The starting design is a 92-residue minibinder that lies against a 4-fold beta flower domain-containing protein from Sphingomonadales, mainly through its second and third helices. Every structure and binding outcome described here is computed, and none comes from an experiment.

Target sequence: MRAYTARMADCIYTSDGQPQGFRLSGHIYALDGKPIGRVFAEKAYRLDGTYVGAVVNNMVVDKPNVSRRSMPAAPPPAPAVPPHGLASRRPVCESFPDCFDLLLDKAPDPA

Starting binder sequence: SKIYRRLRDIAKKELKKIAEDDGFIEDEIFSVLLSMLNAFIYKGMDPAEVKKEMIDFFKDVEEENPEVKLSEKNIDKIMKILEKLAEVLKNQ

The binder's F24, V32, F57, F58 and V61 gather around the target's F40, a strand residue. On helix 2, E28 forms a salt bridge with target R23, while S31 and S35 hydrogen-bond to target R38. On helix 3, D60 and E64 pair with the target's R69 and K43. Substitutions are always in the binder, and each variant is built from the best design so far, called the parent.

The first variant combines D to Q at position 27, F to W at 58 and D to H at 60. It is predicted to bind less avidly than the parent, and it cannot be placed reliably on the target. Binder D60 loses the charge that pairs with target R69, and tryptophan may crowd target F40, but the effects cannot be separated.

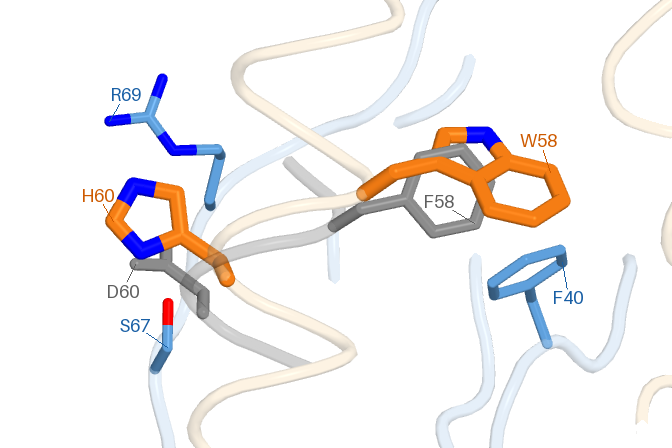
D to H at 60 and F to W at 58 near target F40, S67 and R69, with old side chains gray, new ones orange and target residues blue. Here and below, any dashes link polar atoms that lie close in one sampled model; a bond that most other predictions lack is treated as absent in the text.

After D to N at position 27 and F to Y at 58, the binder is predicted to lose affinity. Its binding mode is uncertain. The parent's D27 rests against target S25 and its F58 against target F40; a tyrosine hydroxyl may be hard to accommodate in that nonpolar contact.

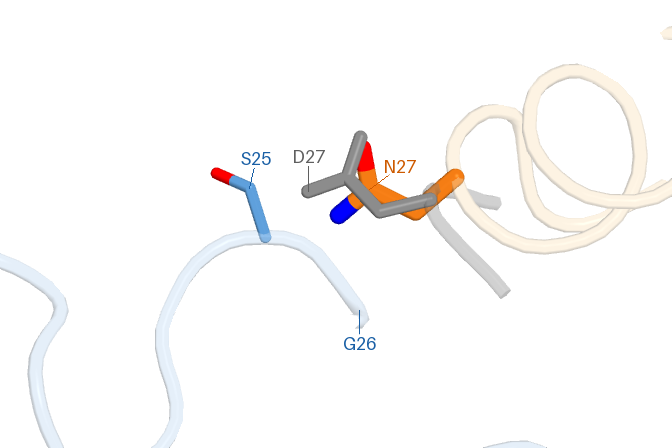
D to N at 27, with target S25 and G26.

Together, S to L at position 35, F to D at 57 and E to Q at 64 are expected to weaken binding. No dependable placement emerges. Binder F57 normally spans target F40, Y45, R69 and M71, a surface that a short, charged aspartate could hardly cover. The side-chain hydrogen bonding of binder S35 and the charge of E64 also disappear.

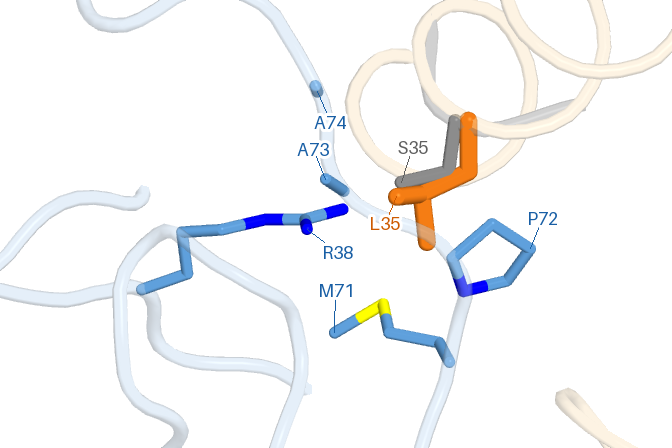
S to L at 35, overlaid on the parent's pose, with target R38 and M71 to A74.

A variant with E to Q at position 28 and S to E at 35 is predicted to bind less tightly than the parent. Its position on the target is unresolved. Glutamine cannot keep the salt bridge to target R23, and glutamate may be too large where serine hydrogen-bonds to the backbone of target P72.

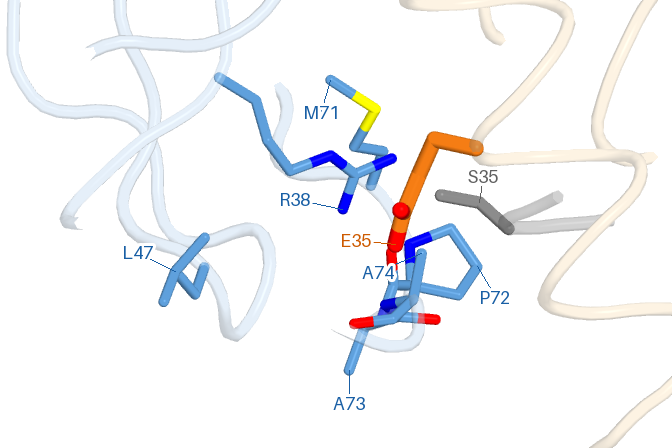
S to E at 35, overlaid on the parent's pose, with target R38, L47 and M71 to A74.

After E to D at position 64 alone, the binder shows a large predicted gain in affinity, and this variant becomes the parent. Aspartate keeps the salt bridge to target K43, the contact with V66 and the hydrogen bond to the S67 backbone, and now also lies against K43. Binder V61 reaches K43 too, and binder N65 gains a hydrogen bond to the target's A41 backbone. The shorter side chain plausibly lets the end of helix 3 settle closer without sacrificing charge.

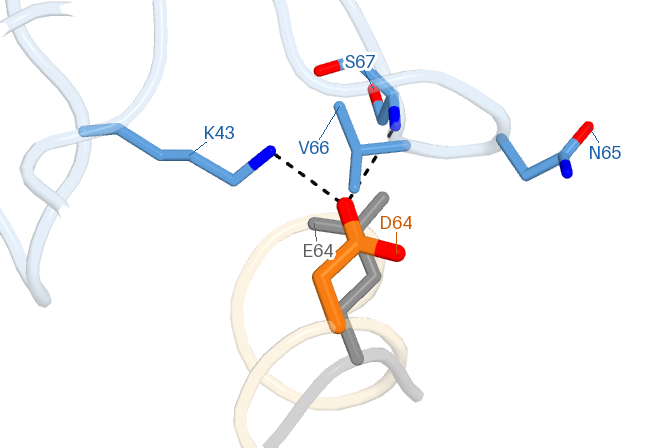
E to D at 64, with target K43, N65, V66 and S67.

Changing F to E at position 24 and D to H at 27 is expected to weaken binding sharply. Binder E24 no longer holds target F40, and histidine stays against target S25 without the parent's hydrogen bond. New contacts with target P72 and P75 accompany losses at R38 and K43, suggesting that the binder shifts when an aromatic partner of F40 is removed.

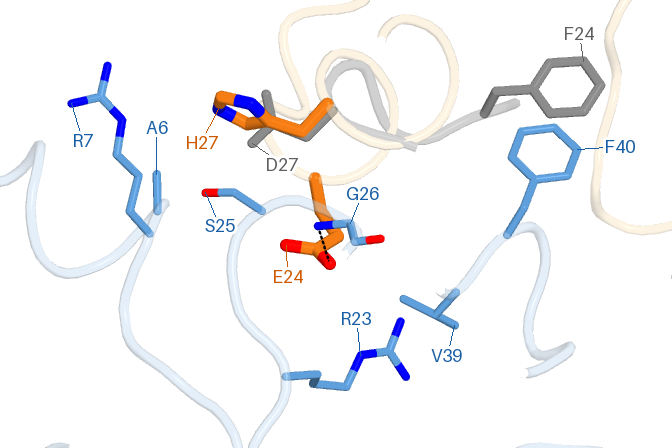
D to H at 27 and F to E at 24, with target R23, S25, G26, V39 and F40.

The variant with F to P at position 24, V to L at 61 and N to D at 65 is predicted to bind far less avidly. No trustworthy arrangement is found. Proline removes an aromatic ring from beside target F40, leucine adds bulk near F40 and K43, and aspartate lacks the amide that can donate a hydrogen bond to the target's A41 backbone.

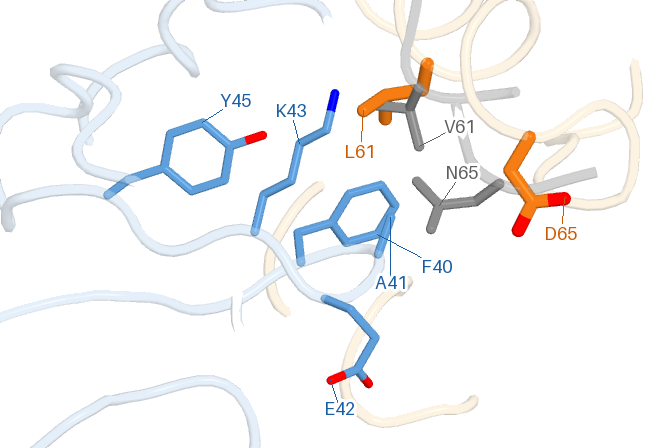
V to L at 61 and N to D at 65, with target F40 to K43 and Y45.

With F to W at position 24, F to Y at 57 and N to I at 65, predicted affinity falls steeply. The modelled complex is too uncertain to interpret. Both rings stay aromatic, but they may fit poorly around target F40, and isoleucine cannot form a side-chain hydrogen bond to target A41.

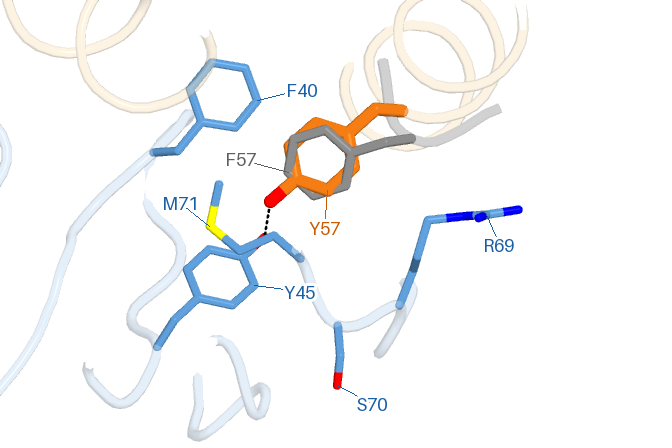
F to Y at 57, with target F40, Y45 and R69 to M71.

The pair S to E at position 31 and V to I at 32 is expected to weaken binding greatly, leaving no well-defined complex. In the parent, S31 hydrogen-bonds to target R38 and V32 touches target F40. Glutamate might seem a natural partner for arginine, but both substitutions add bulk where helix 2 may have little room.

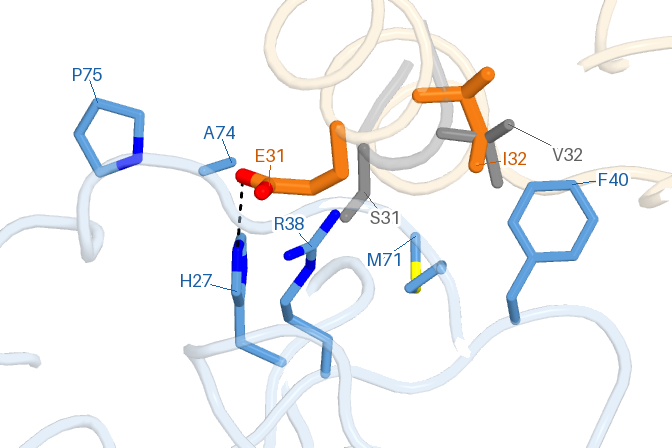
S to E at 31 and V to I at 32, with target H27, R38, F40 and M71.

A variant carrying D to E at position 27, E to D at 53 and D to E at 76 is predicted to bind about as well as the parent, which is retained. Binder E27 trades a hydrogen bond to target S25 for a salt bridge to target R7, perhaps an even exchange. Positions 53 and 76 make no lasting contact before or after.

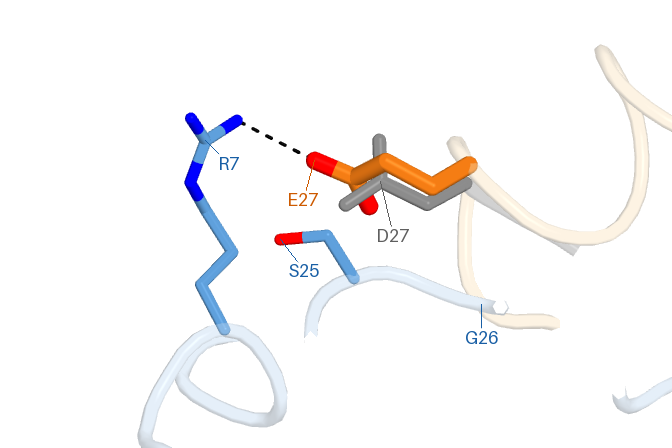
D to E at 27, with target R7, S25 and G26.

After E to V at position 28, F to M at 57 and N to V at 65, the predicted loss in affinity is large. The binder finds no settled position. The valines give up side-chain bonds to target R23 and A41, while methionine replaces a broad ring against target F40 and Y45.

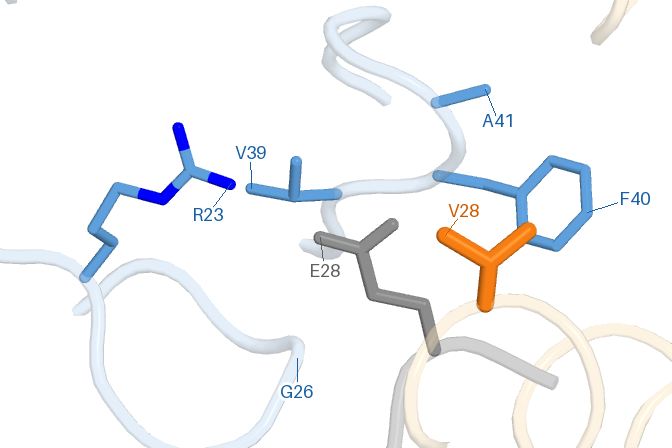
E to V at 28, overlaid on the parent's pose, with target R23 and V39 to A41.

Combining D to I at position 27, E to D at 28 and S to D at 35 is expected to weaken binding severely. The placement is again unreliable. Isoleucine cannot hydrogen-bond to target S25, and binder D28 may be too short to reach both R23 and the A41 backbone on the target. Aspartate at 35 also brings charge near target P72.

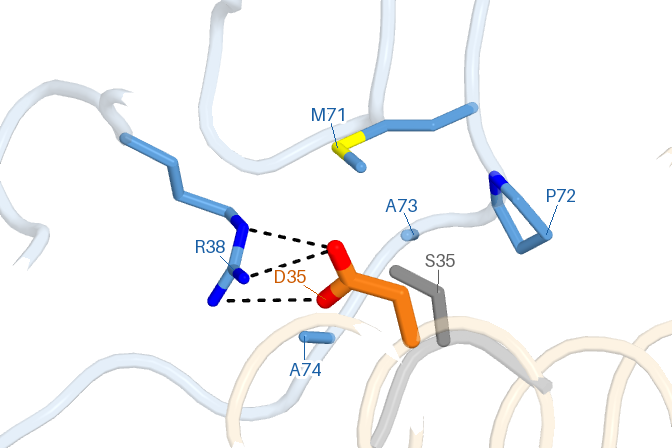
S to D at 35, with target R38 and M71 to A74.

The variant with I to Y at position 29, S to L at 35 and F to E at 57 is predicted to bind much more weakly. Its contacts cannot be read with confidence. Binder I29 only grazes target F40, so tyrosine could intrude there. Glutamate puts charge into the largely nonpolar site of binder F57, and leucine may crowd target P72.

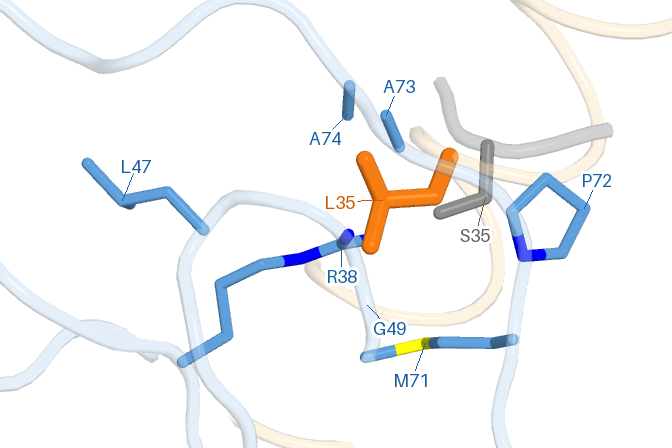
S to L at 35, overlaid on the parent's pose, with target R38, L47 and M71 to A74.

After S to G at position 35 and M to F at 36, the binder shows a large predicted gain in affinity, and both substitutions are carried forward. Glycine gives up serine's hydrogen bonds, while phenylalanine lies against target P72, which methionine only brushed. Binder I29, V32 and A39 gain contacts with target F40, M71 and P72, respectively. Removing a side chain may let the helix approach as the ring covers the proline, though neither substitution is tested alone.

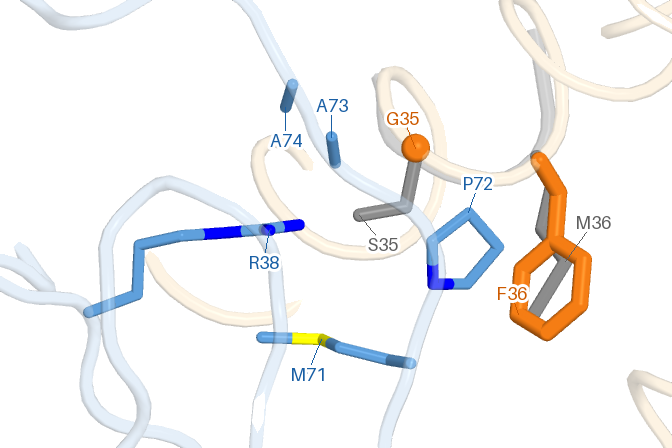
S to G at 35 and M to F at 36, with target R38 and M71 to A74.

Changing Y to I at position 4, D to N at 60 and V to N at 61 is expected to weaken binding. Binder I4 loses touch with target P75. Binder N60 stays beside target R69 but loses the salt bridge and its hydrogen bond to S67, while binder N61 keeps target F40 but not K43. A new salt bridge from binder E53 to R69 apparently does not compensate.

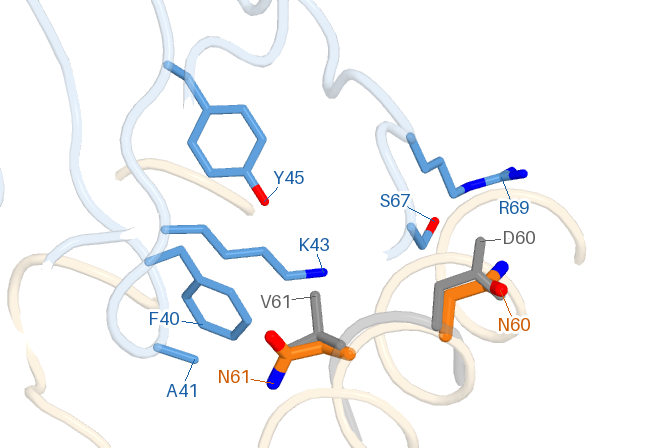
V to N at 61 and D to N at 60, with target F40, K43, S67 and R69.

The variant with I to L at position 29, S to N at 31 and D to E at 56 is predicted to bind more avidly than the parent, and it is kept. Leucine preserves the contact with target F40. Binder N31 retains the backbone hydrogen bond with target R38, and exchanges serine's other bond to R38 for bonds to target H27 and the S25 and G26 backbone. Binder E56 forms a salt bridge with target R69, which aspartate scarcely reached. Either polar change could contribute.

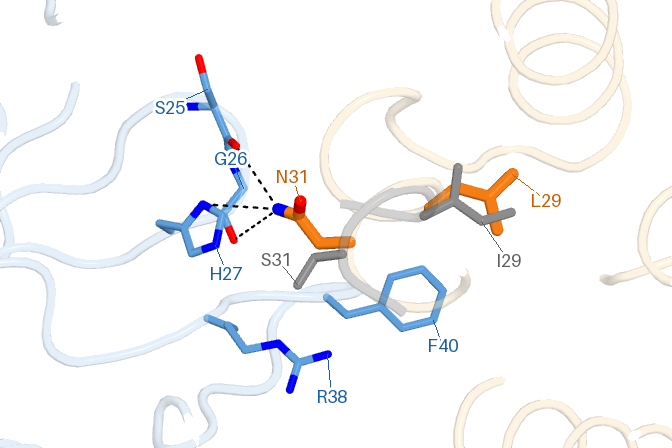
S to N at 31 and I to L at 29, with target S25, G26, H27, R38 and F40.

This last variant is the best overall, predicted to bind far better than the starting design through a confidently modelled interface. It differs from the start at L29, N31, G35, F36, E56 and D64.

Final binder sequence: SKIYRRLRDIAKKELKKIAEDDGFIEDELFNVLLGFLNAFIYKGMDPAEVKKEMIEFFKDVEEDNPEVKLSEKNIDKIMKILEKLAEVLKNQ

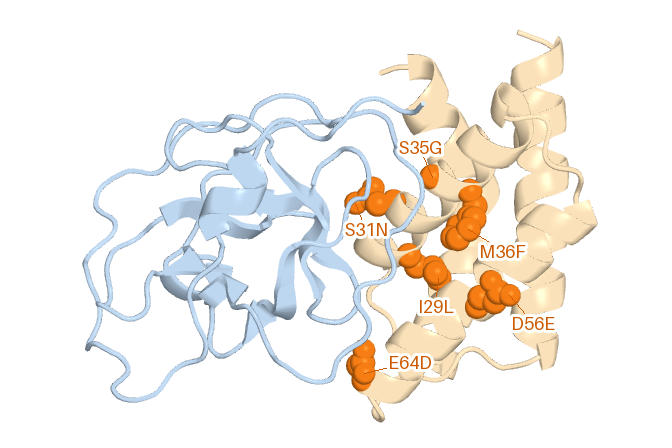
The final complex, with the target pale blue, the binder pale orange and side chains that differ from the start as orange spheres.

The predictions favor a closely fitted nonpolar cluster around target F40: phenylalanines at binder positions 24, 57 and 58, with L29, V32 and V61 beside them. Around this cluster they favor acids facing the target's basic residues, with binder E28 at R23, E56 and D60 at R69, and D64 at K43. Length matters as well as charge, and aspartate at 64 is the only predicted gain traced to a single substitution. Binder N31 and N65 supply amides suited to the target's backbone, while G35 with F36 suits the loop around target P72.

The predictions argue against charged or enlarged residues in the F40 cluster, side chains larger than serine at binder position 35, and removing the acids at 28 and 60. These warnings come from combined substitutions, so each is less certain than the overall pattern.